Side-chain changes in a minibinder designed against a thioesterase domain-containing protein

The target was a thioesterase domain-containing protein, and the sequence used may represent a single domain of it.

Target sequence: MTAENIPPGFERHFRTSPMTDPWEPVYSKTTPQAVIIGLRLAKPHTNSRGIVHGGLITTLADNAMGLSCAAQMSEPQRLVTVNLGIDFLGSANIGQWLAVETSFVKLGGSICFAQCLVTADGTPCARANGTFKVLRPKTDSAAPVTSH

Starting binder, 94 residues: DDDEDEVYVTMIKSTVEAPDGTVKEVFLAGDVTKADAPATLKKTVTVGGKTVTLSAKVDMASSIDDVTADLSYDDDDVKVKDPSLTAAIVDNGN

Co-folded model of the target and the binder:
């Protein structure tokens, strides 16, 4: 077994979910512009043919783009994915380092856009775009307080 | 109950300046729920040969609008400048 081979700047990713738990350990690198997600590809990440599952790539791209939009915001917001597009450009294989890097973010008042590139050992294997609706947490759910 | 378990990504940005003038932008991020607040986020960075651990104690009283953070660090020779805090709920599609 080789020693830990994690690229510089990556730490265990701070977000977990039941869907991605079987894929752990998942890593991320946080920069002023983006949250980059990475992992060392292994058998749990593969489809029935032994190559990396497109659904895994899609899920990580969604997570990376949404968090990267949030990273650039100055006000508390709720973001929800409303569109996700992916182009699979090549295979990714066991042993490679998969990196999901958001390369573009545009923050609108109601809609945010992001694009990312997915690489395996630096070779592009997918590209993605995401559209995120900006929702504000409800502040009018509290009833007015009557004072005396 | 939904308020207590709702997950907020909390992000703290700052600029760290070493005594030699080297500057690095630093970004701490983590998930916090109201039920688990206050929570501490930590990040260790190297700036100008100095290894600095930043700690952000994140708290919230009632809602995302009440999120606060108390940022500290373990090296008196560095300067931490322009700290900012944001919080968001990011509901990714599976």
């Amino acid at each position: 077994m080789t020693a830990e081979n994690i690229p510089p700047g990556f730490e265990r990713h701070f977000r977990t979910s039941p869907m991605t738990d079987p894929w752990e350990p998942v890593y991320s690198k946080t920069t002023p512009q983006a949250v980059i997600i990475g992992l060392r590809l292994a058998k749990p990440h593969t489809n029935s043919r032994g190559i990396v599952h497109g659904g895994l790539i899609t899920t990580l791209a969604d997570n990376a783009m949404g968090l990267s939009c949030a990273a650039q915001m100055s006000e508390p917001q709720r973001l929800v994915t409303v569109n996700l597009g992916i182009d699979f450009l090549g295979s990714a294989n066991i042993g490679q380092w998969l990196a999901v890097e958001t390369s573009f973010v545009k923050l609108g008042g109601s809609i945010c856009f992001a694009q990312c590139l997915v690489t395996a050992d630096g070779t592009p294997c997918a590209r993605a775009n995401g559209t995120f609706k900006v929702l504000r947490p409800k502040t009018d759910s509290a009833a007015p307080v009557t004072s005396h | 109950d939904d308020d207590e378990d709702e997950v907020y990504v909390t992000m703290i940005k700052s600029t760290v300046e070493a005594p030699d003038g080297t500057v690095k932008e630093v970004f701490l991020a983590g998930d916090v729920t109201k039920a688990d607040a206050p929570a501490t986020l930590k990040k260790t960075v190297t700036v100008g040969g100095k290894t600095v651990t930043l700690s952000a104690k994140v708290d919230m009283a009632s809602s995302i609008d009440d999120v606060t953070a108390d940022l500290s660090y373990d090296d008196d020779d560095v300067k931490v400048k322009d700290p900012s805090l944001t919080a968001a709920i990011v509901d990714n599609g599976n």

The site centred on a target helix that presented polar Asp62 and Asn63, followed by nonpolar Gly66, Leu67, Ala70 and Ala71. Around it lay a loop bearing Phe14 and Arg15, the segment from Thr30 to Pro32, and a strand running from Gln77 to Thr81. In the starting model, the binder's first two strands lay against the helix, loop and segment, while its seventh strand paired with the target strand through backbone hydrogen bonds.

All structures and outcomes described here were computed by prediction, and none was checked by experiment. Each candidate was compared with the baseline, meaning the best design up to that point.

1. K13R came out level with the baseline in the prediction and was not kept. Binder Lys13, on the first strand, had hydrogen-bonded to the backbone of target Pro32 and Ala71, whereas arginine only grazed them. Binder Met11 also lost its contact with target Leu67, and binder Ala87 its backbone bond to target Gln77. The unchanged outcome suggested that these interactions contributed little.

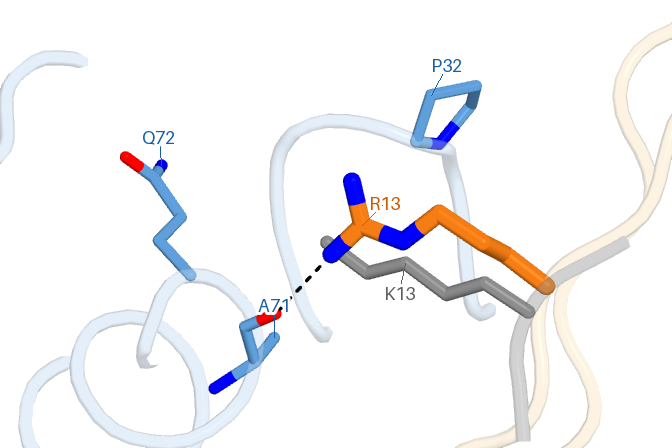
Close-up of K13R, with the old side chain in gray, the new one in orange, and target Pro32, Ala71 and Gln72 in blue. Throughout, dashed lines are the polar contacts of just the one model drawn; the text counts only contacts that most of the models share.

2. With V90K, the candidate came out behind, and valine was retained. Binder Val90, on the seventh strand, had rested against Gly66 and Leu67 of the target helix while its backbone hydrogen-bonded to target Arg15. The lysine variant could not be placed reliably, so its contacts were unknown. A long, charged side chain was probably a poor match for this nonpolar patch, where it would lose water without gaining an obvious partner.

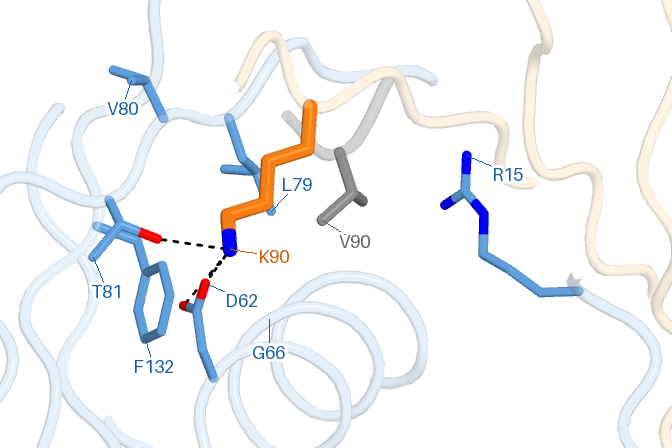
Close-up of V90K with target Arg15, Asp62, Gly66, Leu79 and Phe132.

3. N92A came out ahead in the prediction and became the baseline. Binder Asn92, in the loop after the seventh strand, had hydrogen-bonded to target Asp62 and Asn63. Alanine gave up the side-chain bonds but stayed against Asp62, reached target Phe132 and bonded to Asn63 through its backbone. A partly buried amide must repay the cost of shedding water, and a methyl group beside an aromatic ring may have been the better exchange.

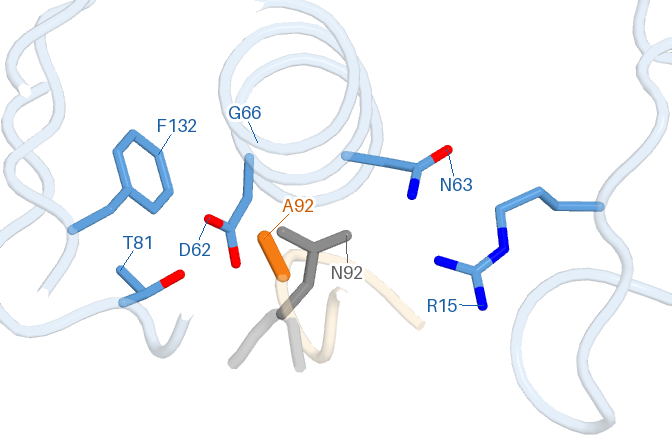
Close-up of N92A with target Asp62, Asn63 and Phe132.

4. The prediction put V9F far ahead, and the change was carried forward. Binder Val9, on the first strand, had touched target Phe14 and Leu67. Phenylalanine kept both and extended to Ala70 and Ala71, so fuller coverage of this hydrophobic surface was the likely source of the gain. Other contacts shifted too: binder Thr68 met target Pro144 and binder Asp91 gained a backbone bond to target Thr81, while binder Glu25, Phe27 and Thr86 left target Pro32, Ala71 and Met73, respectively.

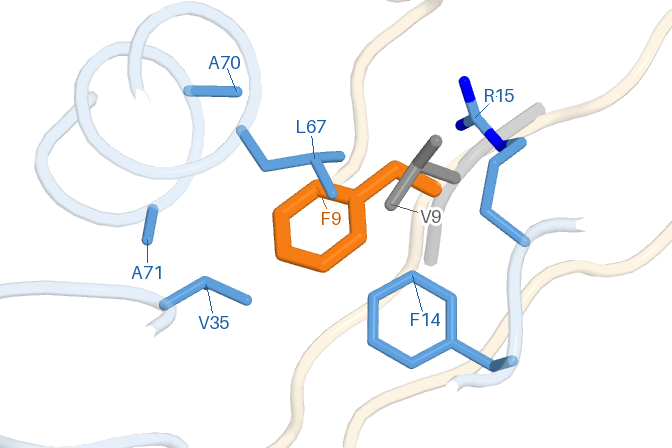
Close-up of V9F with target Phe14, Val35, Leu67, Ala70 and Ala71.

5. F9Q fell far behind the new baseline and was discarded. Whereas binder Phe9 had spanned target Phe14, Leu67, Ala70 and Ala71, the glutamine variant gave no dependable model of the complex. Glutamine is fairly long, but its polar amide is a poor substitute for a ring among hydrocarbon side chains. The result suggested that reach was of little use here without nonpolar character.

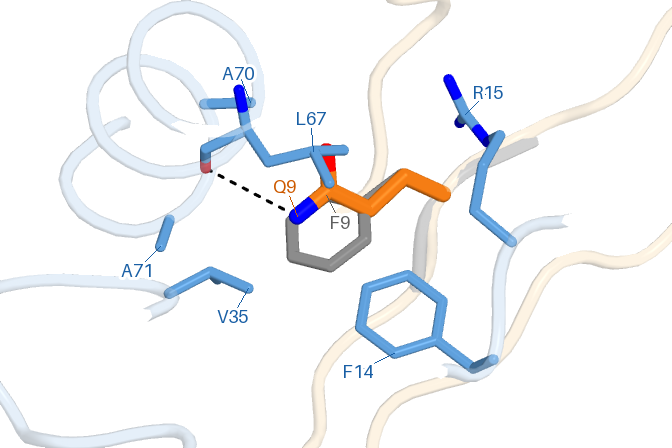
Close-up of F9Q with target Phe14, Val35, Leu67, Ala70 and Ala71.

6. The I89E candidate came out behind in the prediction, so isoleucine stayed. Binder Ile89, on the seventh strand, had paired with the backbone of target Gln77 and Leu79 and lain against Arg78. Glutamate preserved these contacts and added a salt bridge to Arg78. However, binder Glu6 lost its own bridge to that arginine, binder Asp91 its backbone bond to target Thr81, and binder Leu85 its contact with target Ala143. The new carboxylate may have merely competed with the acids already around Arg78, while replacing a branched residue well suited to a strand.

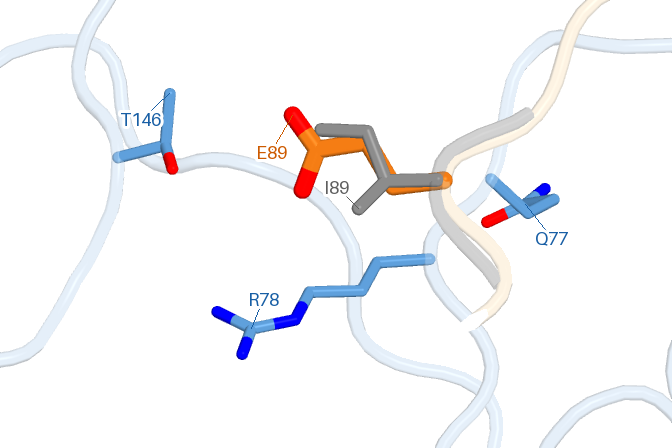
Close-up of I89E with target Gln77, Arg78 and Thr146.

7. A92L made no appreciable difference to the prediction, and alanine remained. Leucine lay against target Asp62 and Asn63, without alanine's contact with Phe132 or its backbone bond to Asn63. Nearby, binder Gly93 and Asn94 gained contacts with target Thr81 and Val80, respectively, while binder Thr68, Ala69 and Leu71 lost contacts with Pro144 and Thr146 in the target's tail. Position 92 thus accepted a larger nonpolar group, which suggested that alanine's advantage over asparagine was not simply its size.

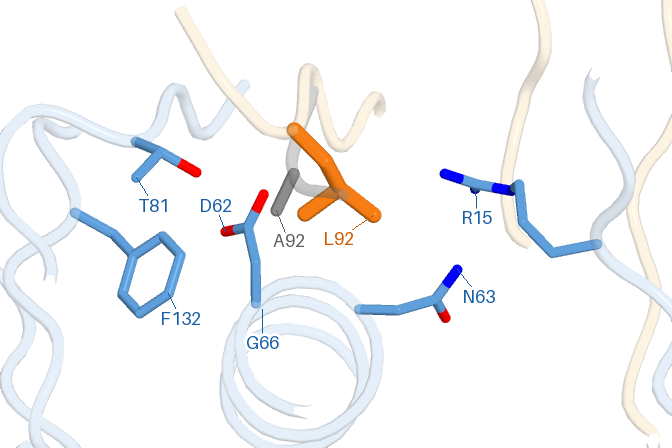
Close-up of A92L with target Asp62, Asn63, Thr81 and Phe132.

8. D70Y finished about even with the baseline and was not adopted. Binder Asp70, on the fifth strand, had hydrogen-bonded to target His148, whereas tyrosine found no consistent partner. The backbone bonds from binder Ala69 and Leu71 to target Thr146 also disappeared, as did the contact of binder Thr68 with target Pro144. These tail contacts had again been lost without a net penalty, so they appeared to be peripheral.

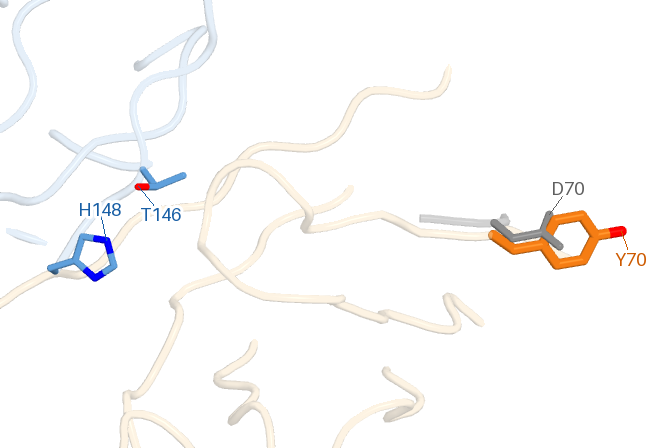
Close-up of D70Y with target Thr146 and His148.

9. D91L came out behind in the prediction and was set aside. Binder Asp91, on the seventh strand, had formed a salt bridge with target Arg78, touched Val80 and paired with the backbone of Leu79 and Thr81. Leucine kept the Val80 and Leu79 contacts but lost the salt bridge and the Thr81 bond. Either loss could have mattered, and this candidate alone did not separate them.

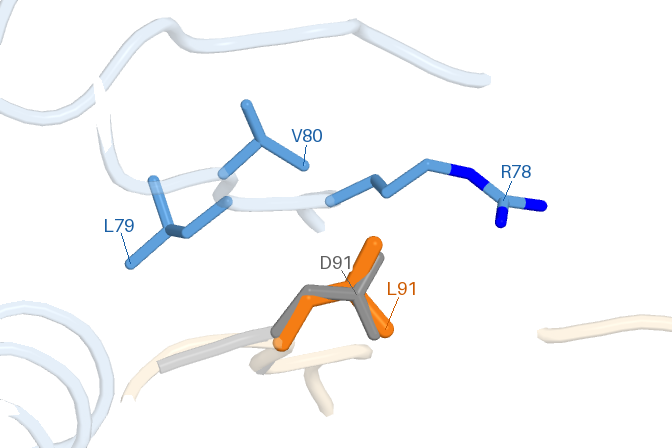
Close-up of D91L with target Arg78, Leu79 and Val80.

10. At the same position, D91E came out level, leaving aspartate in the baseline. Glutamate maintained the salt bridge to target Arg78, lay against Arg78 and Val80, and kept the backbone bond to Leu79. Like leucine, it lacked the bond to Thr81. The comparison therefore pointed to the negative charge as the useful feature, with some freedom in side-chain length.

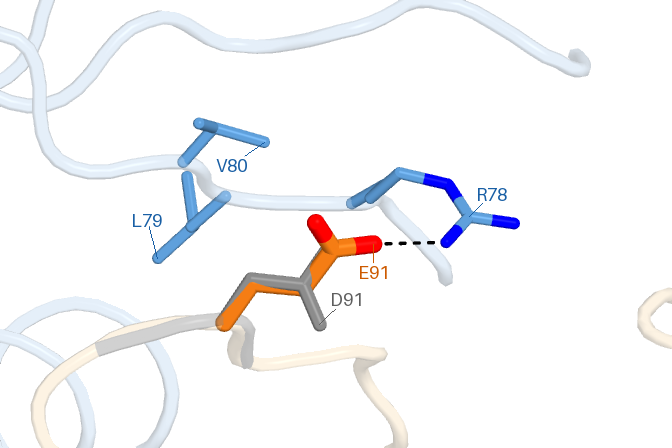
Close-up of D91E with target Arg78, Leu79 and Val80.

11. F27A moved ahead in the prediction and joined the baseline. Binder Phe27, on the second strand, had contacted target Thr30, Thr31 and Pro32, and alanine kept the latter two. Binder Phe9 now also reached target Val35, and binder Lys13 settled against target Pro32 and bonded to its backbone. Contacts with target Ala143 and Pro144 were lost, along with the bond from binder Asp91 to target Thr81. Removing the ring may have let the neighbouring first strand sit closer to the target.

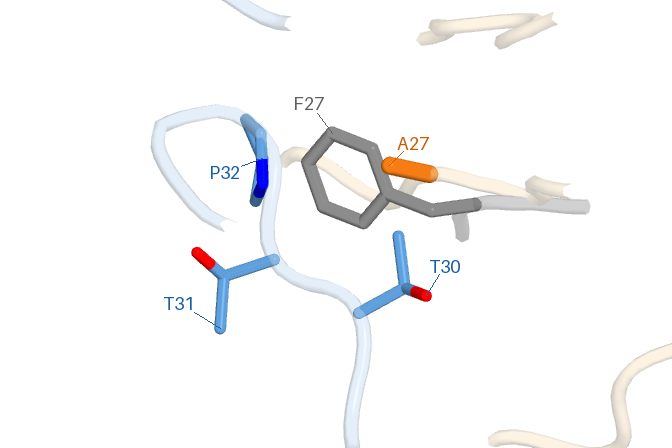
Close-up of F27A with target Thr30, Thr31 and Pro32.

12. The prediction was essentially unchanged by A29G, which was not carried forward. Binder Ala29, on the second strand, had touched target Phe14 and Thr30. Glycine made only marginal contact with them, while binder Met11 gained a contact with Thr30. Either the methyl group contributed little or the methionine made up for its absence.

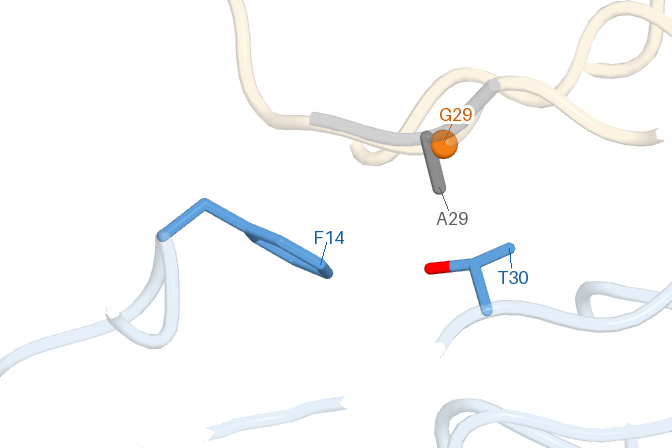
Close-up of A29G with target Phe14 and Thr30.

13. F9L came out behind, and phenylalanine was retained. In this baseline, binder Phe9 contacted target Phe14, Val35, Leu67, Ala70 and Ala71. Leucine reached only Phe14 and Leu67, as valine had. Hydrophobicity alone therefore seemed insufficient, and the variants at this position were together consistent with a need for a broad nonpolar side chain spanning the whole patch.

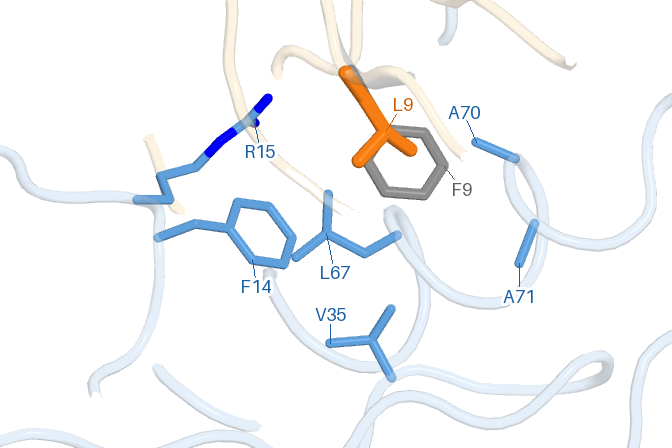
Close-up of F9L with target Phe14, Val35, Leu67, Ala70 and Ala71.

14. The D31Y candidate trailed the baseline in the prediction and was dropped. Binder Asp31, on the second strand, had lain against target Phe14 and Arg15 and formed a salt bridge with the arginine. Tyrosine touched both residues but replaced the bridge with a hydrogen bond. The setback could have reflected either the lost charge or the added bulk.

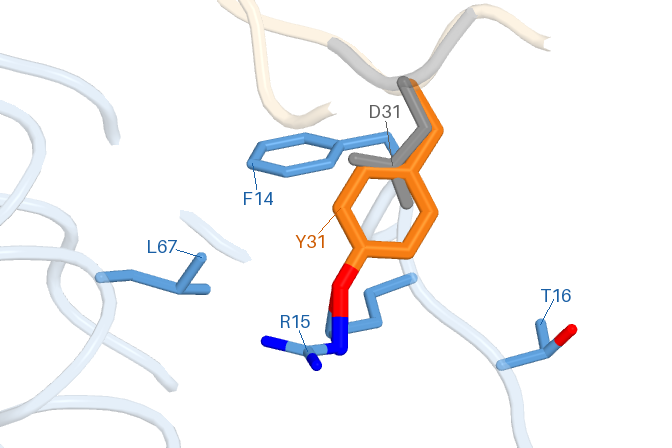
Close-up of D31Y with target Phe14, Arg15, Thr16 and Leu67.

15. D31W also came out behind, so aspartate stayed. Tryptophan lay against target Phe14 and Arg15 without a salt bridge. The backbone bond of binder Ala92 switched from target Asn63 to Arg15, binder Glu25 moved from target Pro32 to Gln33, and binder Thr86 left target Met73. These scattered shifts suggested that accommodating the large ring disturbed the fit elsewhere.

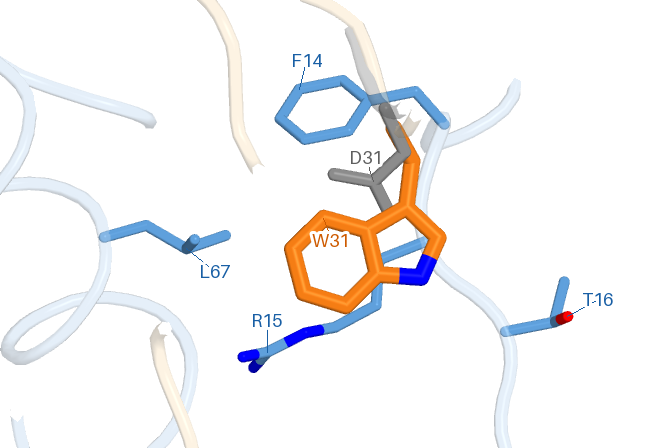
Close-up of D31W with target Phe14, Arg15, Thr16 and Leu67.

16. D31S came out on a par with the baseline, which stood unchanged. Serine lost the salt bridge and scarcely reached target Phe14 or Arg15. Binder Val7 gained a contact with Arg15, and binder Ala27 lost its contact with target Thr31. Because the charge could be removed without evident cost, bulk was the likelier explanation for the tyrosine and tryptophan results.

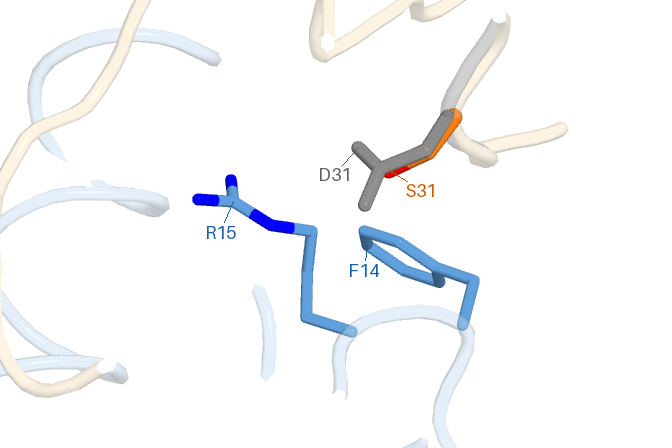
Close-up of D31S with target Phe14 and Arg15.

The best design overall was V9F+F27A+N92A. It came out far ahead of the starting binder in the prediction, and its interface was modelled with confidence.

Final sequence: DDDEDEVYFTMIKSTVEAPDGTVKEVALAGDVTKADAPATLKKTVTVGGKTVTLSAKVDMASSIDDVTADLSYDDDDVKVKDPSLTAAIVDAGN

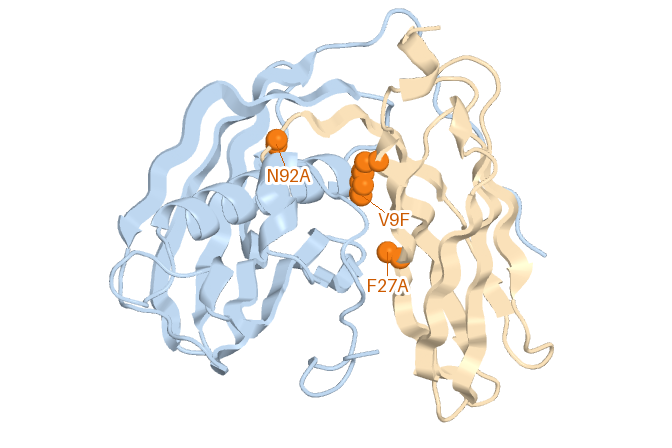
The whole final complex, with the target in pale blue, the binder in pale orange, and the side chains changed by V9F+F27A+N92A as orange spheres.

Taken together, the predictions favored a binder that covered the target's hydrophobic patch and paired with its exposed strand. Binder position 9 had the largest effects. Phenylalanine there spanned target Phe14, Val35, Leu67, Ala70 and Ala71, and was preferred to valine, leucine and glutamine. Along the pairing strand, the predictions favored isoleucine at binder position 89, valine at 90 against the target helix, and either aspartate or glutamate at 91 facing target Arg78. At position 92 they favored a nonpolar residue, with alanine and leucine about equal.

On the binder's second strand, the predictions favored small side chains: alanine at 27, alanine or glycine at 29, and aspartate or serine at 31. The side-chain hydrogen bonds of binder positions 13 and 70 appeared dispensable. The choices predicted to be worth avoiding were a polar or smaller residue at 9, aromatic bulk at 27 or 31, an extra acid at 89, lysine at 90, and loss of the negative charge at 91.